The starting design is an antibody Fv that sits against a largely helical face of an ACB domain-containing protein from Porcisia hertigi, gripping it with loops from both chains.

Target sequence: MSAADFNAALAYVRSLPKERSAKIDNNTKLKFYSLYKQATEGDVKGPRPWAVKVEARAKWDAWNSCKGMSSDDAKAAYVKTLVAVLKARGIQLKFGAKVPSKL

Starting design: VH: EVQLVESGGGLVQPGGSLRLSCAASGYDITSDTMHWVRQAPGKGLEWVGYNDPSAGSTNYNEKFKGRFTISSDKSKNTAYLQMNSLRAEDTAVYYCSRLSFWTPTEYWGQGTLVTVSS VL: DIQMTQSPSSLSASVGDRVTITCRASQAIYYVLAWYQQKPGKAPKLLIYSASNLETGVPSRFSGSGSGTDFTLTISSLQPEDFATYYCQESILLRFTFGQGTKVEIK

Folding the sequences together gives this model.
């Protein structure tokens, strides 16, 4: 698993049309968010938000579940998560019409 | 109707400090990242950094690290840019901008002018 | 860090002209590129997101193309309200990198 594969997966997710991104369930969104944060910023920072801050707390909890995971492992997990999500929807991922930088 | 309103700009002497505020309405700031972007007179747009209010994390353009601090107060739905050790080259209009990880929505404040002059 | 190189830095054009502005990234950003229009004294306005998607309310004379490192903004028939400065911007890692800008002036 390479940094180029992670960058391609991230770009795919962030380039989704609004109609497509709106159909992704919240748990899947949180999984992508948490792996991205772990990969780019390391372990979760700051105290757990209060229960009344539902969205902030969910994001913190998801990131905290990745605690201790290395940047490389988080990147690999991000790519695997995207592949699994697309496969479940009958989409075989080919990284780009443009080839990832490692090719 | 999402609105971002910057405030706290003004005239300050070199070496001084100033805190800018970005008051958000129409959404909870913990949903997205809040970015600060500046533009010196007659110059292009320059990214300062962001805060992720949901986790309190920050990320800075290396140029400003150490002098500028980005933060937020979730209870006031407001982001902040603390600027210390100001220099004449920090004179600019400062914008806050929302960026969503999941939706390519874009909202900018009107900007607040900071002038650093003797 | 990613650098965004935008060209030309300025151009003069007449109403009705086809205008093309290019942007090059120092490394692959795939499709995570936006185009902004800015008029004096105003905040930037989003025109194009994800390289080619037109933002709501933006006239169809604006179009974007490209992927990877090379991107183009096209105005098919320049209108008087299109005289402004245009910026490309990448945000692949939630960090913003702007091109230097292209000032489009009336001839």
């Amino acid at each position: 698993m390479s940094a180029a594969d992670f960058n391609a997966a991230l770009a795919y997710v962030r380039s989704l049309p609004k109609e497509r991104s709106a159909k992704i369930d919240n748990n899947t969104k949180l999984k992508f968010y948490s792996l991205y944060k772990q990969a780019t910023e390391g372990d979760v920072k700051g105290p757990r938000p209060w229960a009344v801050k539902v969205e902030a707390r969910a994001k913190w909890d998801a990131w905290n579940s990745c605690k201790g995971m290395s940047s490389d492992d988080a990147k690999a997990a991000y790519v695997k998560t995207l592949v699994a999500v697309l496969k479940a929807r009958g989409i075989q991922l080919k990284f780009g019409a443009k080839v990832p930088s490692k090719l | 109707e999402v609105q971002l309103v910057e405030s706290g700009g003004g005239l300050v002497q070199p070496g001084g400090s100033l805190r800018l505020s970005c008051a958000a309405s129409g959404y909870d700031i913990t949903s997205d990242t809040m970015h600060w972007v500046r533009q010196a007179p007659g110059k292009g747009l320059e990214w300062v950094g962001y805060n992720d209010p949901s986790a309190g994390s920050t990320n800075y353009n290396e140029k400003f690290k150490g002098r500028f601090t980005i933060s937020s107060d979730k209870s006031k739905n407001t982001a902040y840019l603390q600027m210390n050790s100001l220099r004449a080259e920090d004179t600019a209009v400062y914008y806050c901008s929302r960026l969503s990880f999941w939706t390519p929505t874009e909202y900018w404040g009107q900007g607040t002018l900071v002038t650093v002059s003797s | 860090d990613i650098q965004m190189t935008q060209s030309p830095s300025s151009l003069s054009a007449s109403v009705g002209d086809r205008v093309t502005i290019t942007c090059r990234a120092s490394q692959a950003i795939y499709y995570v590129l936006a185009w902004y229009q800015q008029k004096p004294g105003k905040a930037p306005k989003l025109l194009i997101y994800s390289a080619s998607n037109l933002e709501t309310g933006v006239p169809s004379r604006f179009s974007g193309s490209g992927s990877g490192t090379d991107f183009t903004l096209t105005i098919s028939s320049l209108q008087p309200e299109d005289f402004a400065t245009y910026y490309c911007q990448e945000s692949i890692l939630l960090r913003f990198t702007f091109g230097q800008g292209t000032k489009v002036e009336i001839k």

Binder residues are marked heavy or light and numbered sequentially along each chain. Heavy Phe101 and Trp102 rest against nonpolar and aromatic target side chains, while heavy Asp52 and light Glu55 form salt bridges with target Lys37 and Lys18, respectively. All structures and outcomes here are computed predictions, not experimental measurements.

Q: Trial 1 puts tyrosine in place of heavy Asp32, threonine in place of heavy Ser54 and threonine in place of light Ser91. What happens?

A: The combination is predicted to impair binding. Heavy Ser54 and light Ser91 originally hydrogen-bond to target Tyr33 and Arg14, respectively, while heavy Asp32 grazes target Lys59. Larger side chains may crowd these sites, but the variant has no reliable pose to show it.

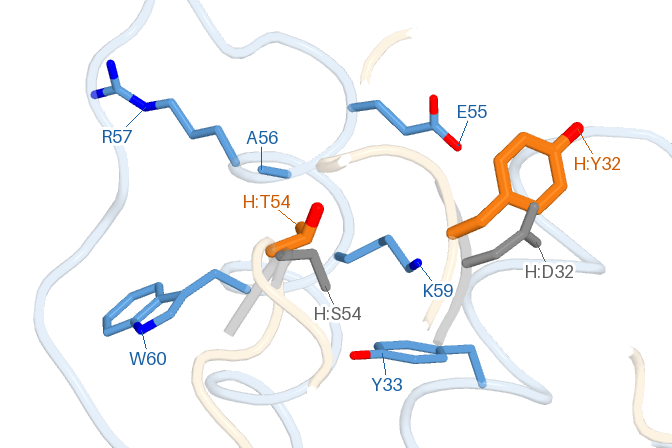
Threonine in place of heavy Ser54 and tyrosine in place of heavy Asp32 are overlaid on the earlier pose, with old side chains gray, new ones orange, and target residues including Tyr33 and Lys59 blue. Dashes in these pictures mark polar contacts in a single prediction; the text counts only contacts that most of the models share.

Q: How does trial 2 fare, with proline in place of heavy Phe101, methionine in place of light Tyr31 and isoleucine in place of light Leu94?

A: It is expected to reduce affinity, and its placement is uncertain. Beforehand, heavy Phe101 lies against target Leu10 and Tyr36, light Leu94 also meets that tyrosine, and light Tyr31 skims target Ser15. Proline removes an aromatic ring and constrains CDR-H3, a plausible but unisolated cause.

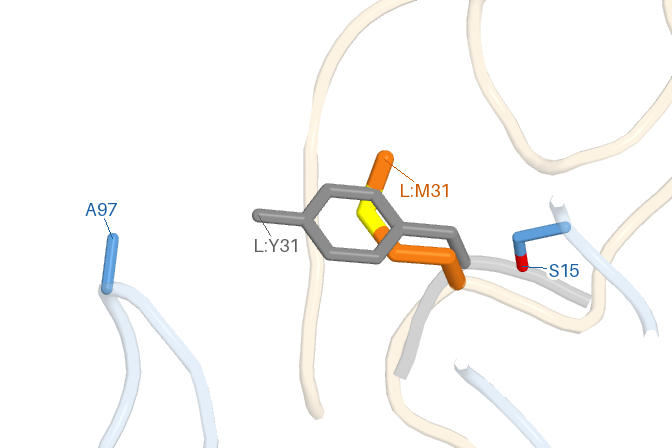
Methionine in place of light Tyr31 is overlaid on the earlier pose with target Ser15 and Ala97.

Q: Trial 3 has asparagine in place of heavy Asp52 and aspartate in place of heavy Phe101. What follows?

A: The pair is computed to be unfavorable. Heavy Asp52, in CDR-H2, hydrogen-bonds to target Tyr33 and pairs with Lys37. No dependable pose emerges, but neutral asparagine cannot keep that salt bridge, and aspartate probably suits the phenylalanine's nonpolar surroundings poorly.

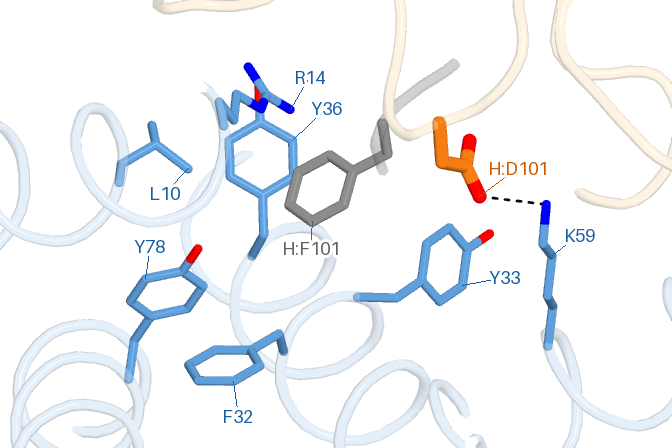
Aspartate in place of heavy Phe101 appears with target Leu10, Tyr33 and Tyr36.

Q: What about trial 4, with lysine in place of light Tyr30 and tyrosine in place of light Leu94?

A: These replacements are predicted to be harmful. Light Tyr30, in CDR-L1, covers target Ala8 and Ala11, and light Leu94, in CDR-L3, meets target Tyr36. Lysine may cover alanines less well than a flat ring, although the new contacts cannot be established.

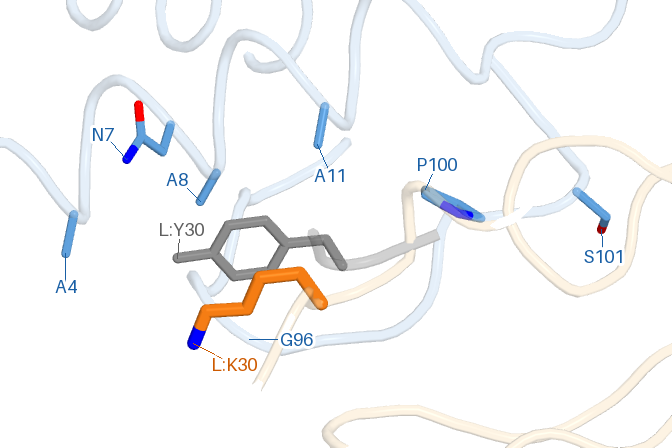
Lysine in place of light Tyr30 appears with target Ala8 and Ala11.

Q: Trial 5 puts glutamine in place of light Tyr49, a framework residue. Does it matter?

A: This replacement alone is predicted to be damaging, so the starting design remains the best design so far. The tyrosine lies against target Lys18, whereas the variant cannot be placed reliably. An aromatic face probably supports lysine's long hydrocarbon stem better than an amide does.

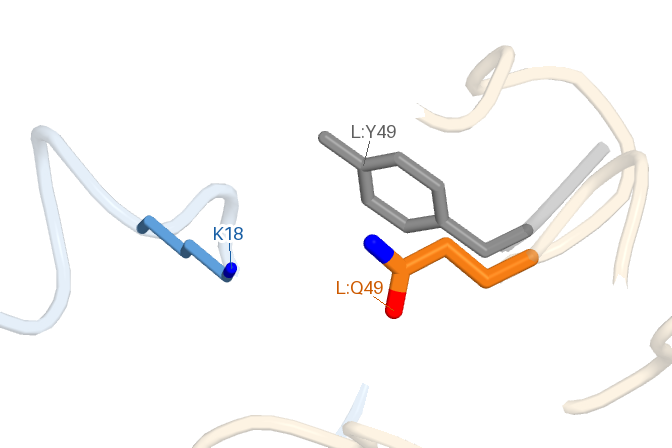
Glutamine in place of light Tyr49 appears with target Lys18.

Q: What comes of valine in place of heavy Ala55 and leucine in place of light Ile92 in trial 6?

A: Together they are predicted to improve binding, and both are carried forward. In CDR-H2, valine keeps alanine's contact with target Trp63 and also reaches Trp60. In CDR-L3, leucine keeps target Ala11, adds Asn7 and Leu10, and bonds through its backbone to Arg14. Broader nonpolar packing may outweigh a lost hydrogen bond from light Ser91 to target Arg14.

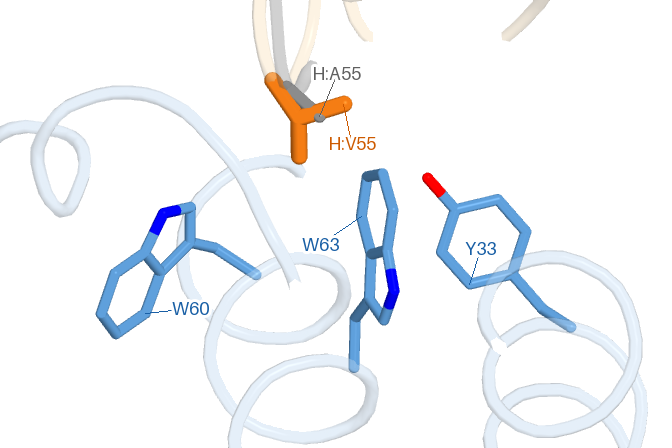
Valine in place of heavy Ala55 appears with target Trp60 and Trp63.

Q: Trial 7 has arginine in place of light Tyr49 and asparagine in place of light Ser50. What is the effect?

A: The pair is expected to reduce affinity sharply and is dropped. The old residues rest on target Lys18 and Ser15, respectively; the variant has no trustworthy pose. The ring is lost again, as in trial 5, and arginine may also repel the lysine.

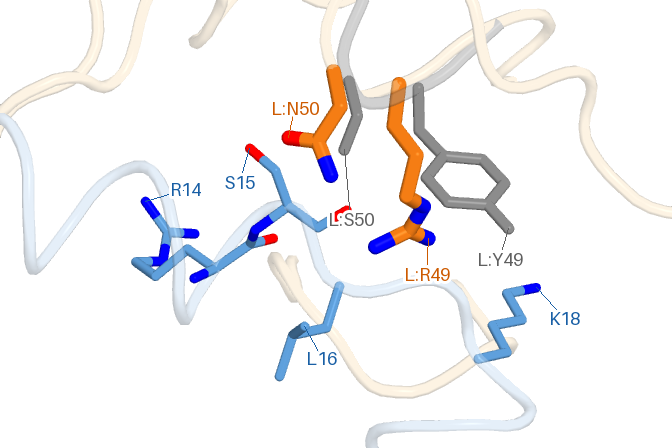
Arginine in place of light Tyr49 and asparagine in place of light Ser50 are overlaid on the earlier pose with target Ser15 and Lys18.

Q: How does trial 8 compare, with phenylalanine in place of heavy Trp102 and arginine in place of light Asn53?

A: It is predicted to be advantageous and becomes the best design so far. The smaller CDR-H3 ring gives up target Ile24 but retains Val13, Lys29 and Phe32. In CDR-L2, asparagine only brushes target Ser15, while the longer arginine reaches Pro17. Either replacement could explain the gain, which comes despite heavy Asp28 approaching the similarly charged target Glu55.

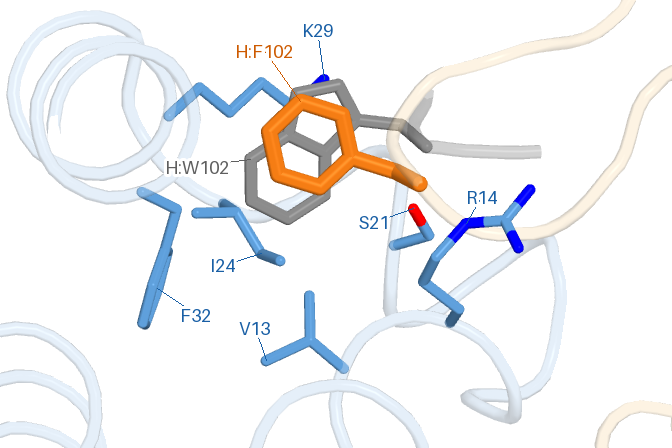
Phenylalanine in place of heavy Trp102 appears with target Val13, Lys29 and Phe32.

Q: Trial 9 puts tyrosine in place of heavy Phe102 and methionine in place of light Leu92. What results?

A: The result is computed to be strongly unfavorable, and neither stays. Phenylalanine sits among target Val13, Lys29 and Phe32, and leucine against target Asn7, Leu10 and Ala11. Burying a hydroxyl or ordering a flexible methionine could be costly, but without a credible pose this is conjecture.

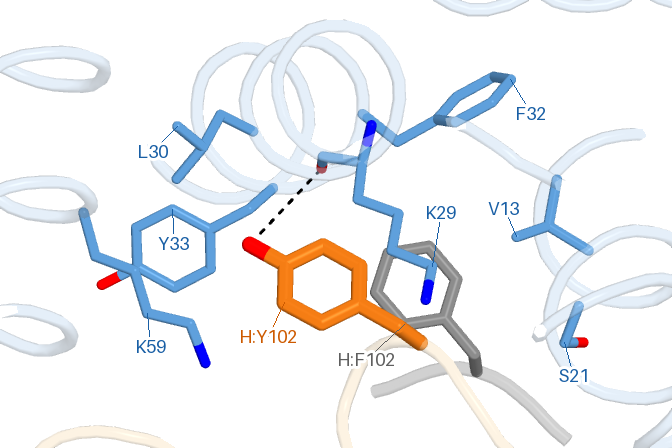
Tyrosine in place of heavy Phe102 appears with target Val13, Lys29 and Phe32.

Q: What does trial 10 yield, with serine in place of heavy Asp52 and isoleucine in place of light Leu93?

A: It is predicted to impair binding severely and is discarded. Serine cannot reproduce aspartate's salt bridge to target Lys37, echoing trial 3. Isoleucine branches near the backbone and might disturb the backbone hydrogen bond from light Leu93 to target Tyr36. The new arrangement is unresolved.

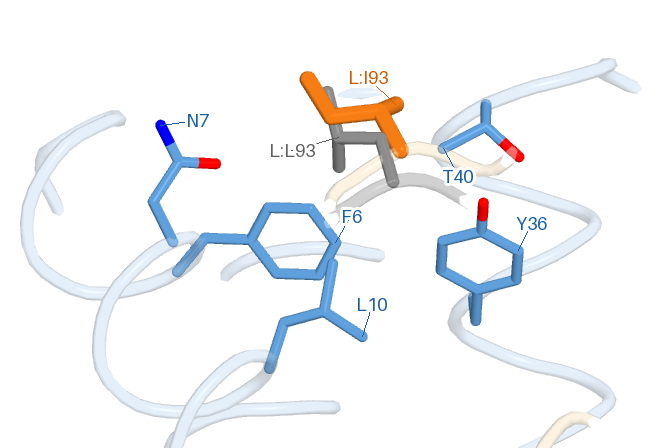
Isoleucine in place of light Leu93 appears with target Leu10 and Tyr36.

Q: Trial 11 combines tyrosine in place of heavy Phe101, isoleucine in place of heavy Phe102 and glutamine in place of light Leu93. How does it fare?

A: The set is predicted to be harmful and is not kept. Tyrosine preserves contacts with target Arg14, Tyr33 and Tyr36, but isoleucine loses target Phe32, and glutamine loses the backbone bond to target Tyr36. CDR-H2 trades hydrogen bonds to target Tyr33 and Glu41 for polar contacts with Lys59. Lost ring-to-ring packing may contribute.

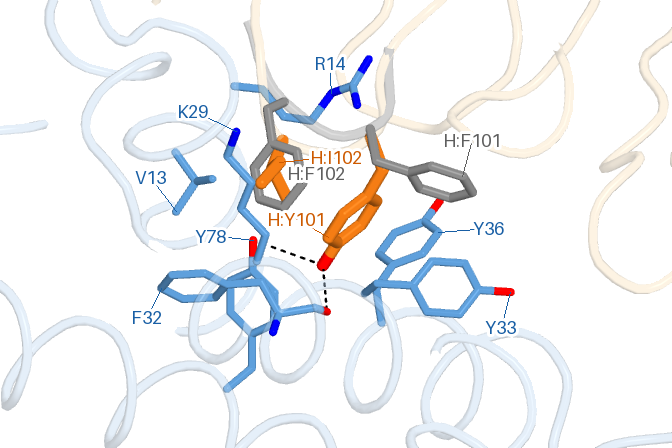
Tyrosine in place of heavy Phe101 and isoleucine in place of heavy Phe102 appear with target Phe32, Tyr33 and Tyr36.

Q: What about phenylalanine in place of light Tyr31 and arginine in place of light Ser91 in trial 12?

A: They are expected to reduce affinity, so neither is retained. Tyrosine's packing against target Val99 gives way to a glancing contact with Ser15. Arginine loses serine's backbone bond to target Arg14, perhaps through bulk or like charge. Heavy Ser31 and Ser54 also lose hydrogen bonds, although CDR-H2 gains some packing.

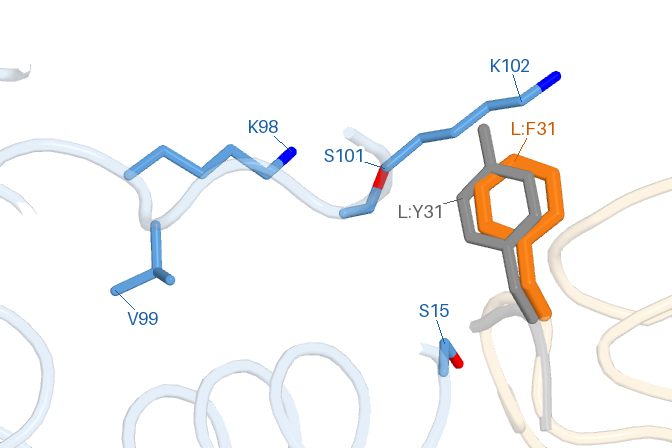
Phenylalanine in place of light Tyr31 appears with target Ser15 and Val99.

Q: Trial 13 puts asparagine in place of heavy Thr103, aspartate in place of heavy Pro104 and glutamine in place of light Tyr31. What happens?

A: The combination is expected to enhance affinity, and all three are kept. Threonine's contacts with target Leu16 and Lys18 give way to a bond from asparagine's backbone to target Arg14. Where proline only grazes that arginine, aspartate bonds to it backbone to backbone. Glutamine keeps target Val99 and adds Ser15. Removing proline frees a backbone NH and may let CDR-H3 settle better, though no trial isolates this.

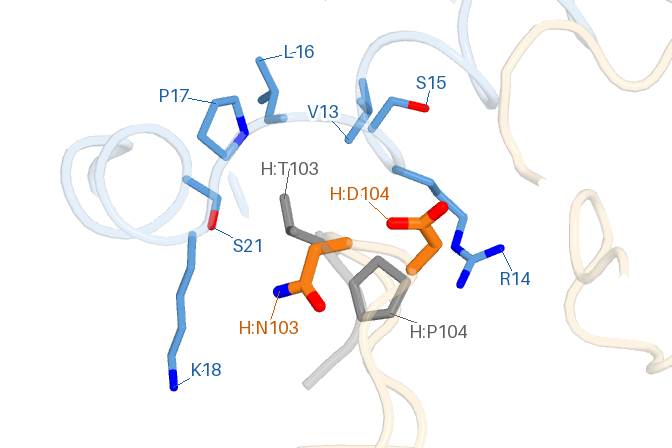
Asparagine in place of heavy Thr103 and aspartate in place of heavy Pro104 appear with target Arg14, Leu16 and Lys18.

Q: What does alanine in place of heavy Ser54 do in trial 14?

A: It is predicted to be helpful and joins the best design so far. The hydrogen bond to target Tyr33 disappears, packing against Ala56 and Lys59 persists, and heavy Val55 now reaches that lysine too. A hydroxyl must shed water to enter an interface, and this one's bond may not repay the cost.

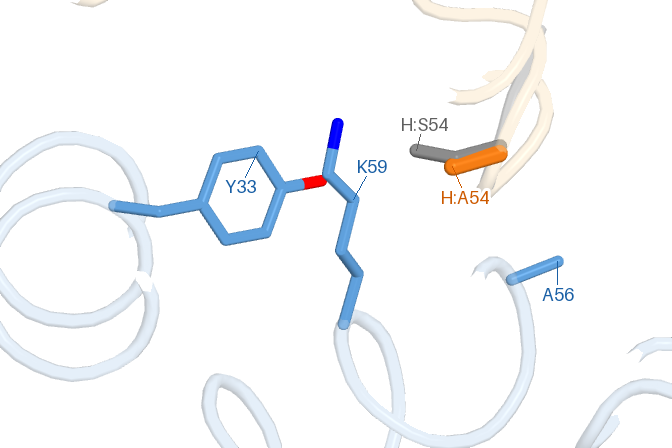
Alanine in place of heavy Ser54 appears with target Tyr33, Ala56 and Lys59.

Q: Trial 15 has asparagine in place of light Leu93. What is the effect?

A: It is predicted to be tolerated, with essentially no change, and leucine stays. Asparagine loses the packing against target Leu10 but preserves the backbone bond to Tyr36, while light Ser91 loses a hydrogen bond to target Arg14. Alongside trials 10 and 11, this suggests that backbone placement may matter more here than a nonpolar side chain.

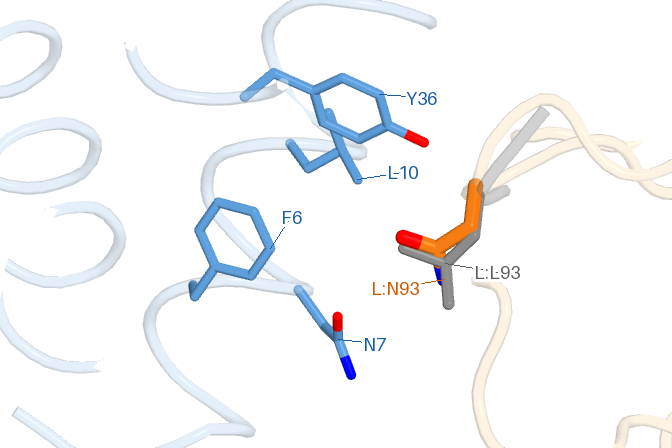
Asparagine in place of light Leu93 appears with target Leu10 and Tyr36.

The best design overall comes from trial 14: VH: EVQLVESGGGLVQPGGSLRLSCAASGYDITSDTMHWVRQAPGKGLEWVGYNDPAVGSTNYNEKFKGRFTISSDKSKNTAYLQMNSLRAEDTAVYYCSRLSFFNDTEYWGQGTLVTVSS VL: DIQMTQSPSSLSASVGDRVTITCRASQAIYQVLAWYQQKPGKAPKLLIYSASRLETGVPSRFSGSGSGTDFTLTISSLQPEDFATYYCQESLLLRFTFGQGTKVEIK

It carries heavy Ala54, Val55, Phe102, Asn103 and Asp104, with light Gln31, Arg53 and Leu92. Its interface is modelled confidently, and together these replacements are predicted to improve binding greatly over the start.

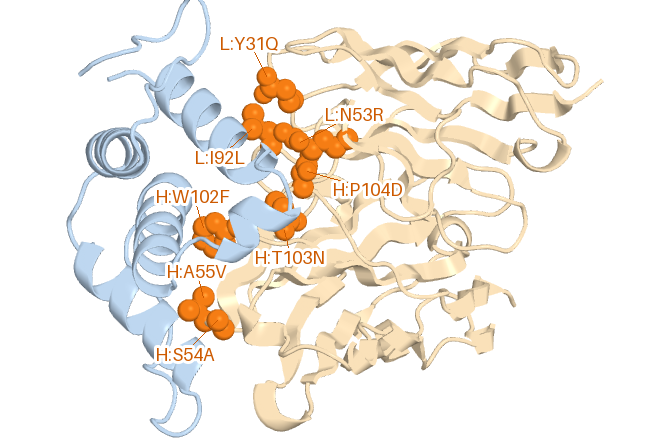
The final complex shows the target in pale blue, the binder in pale orange, and side chains that differ from the start as orange spheres.

Against this target, the predictions favor phenylalanines at heavy 101 and 102, facing target Tyr33, Tyr36, Val13 and Phe32. Around them, they favor aspartate at heavy 52 for target Lys37, small nonpolar alanine at heavy 54, valine at heavy 55 for target Trp60 and Trp63, and tyrosine at light 30 and leucine at light 92 over target Ala11. Target Lys18 appears to want an aromatic ring at light 49, with glutamate at light 55 supplying the opposite charge. Backbone hydrogen bonds complete the grip, from heavy 103 and 104 and light 91 and 92 to target Arg14, and from light 93 to target Tyr36.

The predictions disfavor losing the ring at light 49. Less certainly, since these replacements come only in combinations, they disfavor neutralizing heavy 52, removing either CDR-H3 phenylalanine ring, adding a hydroxyl at heavy 102, or enlarging the serine at light 91.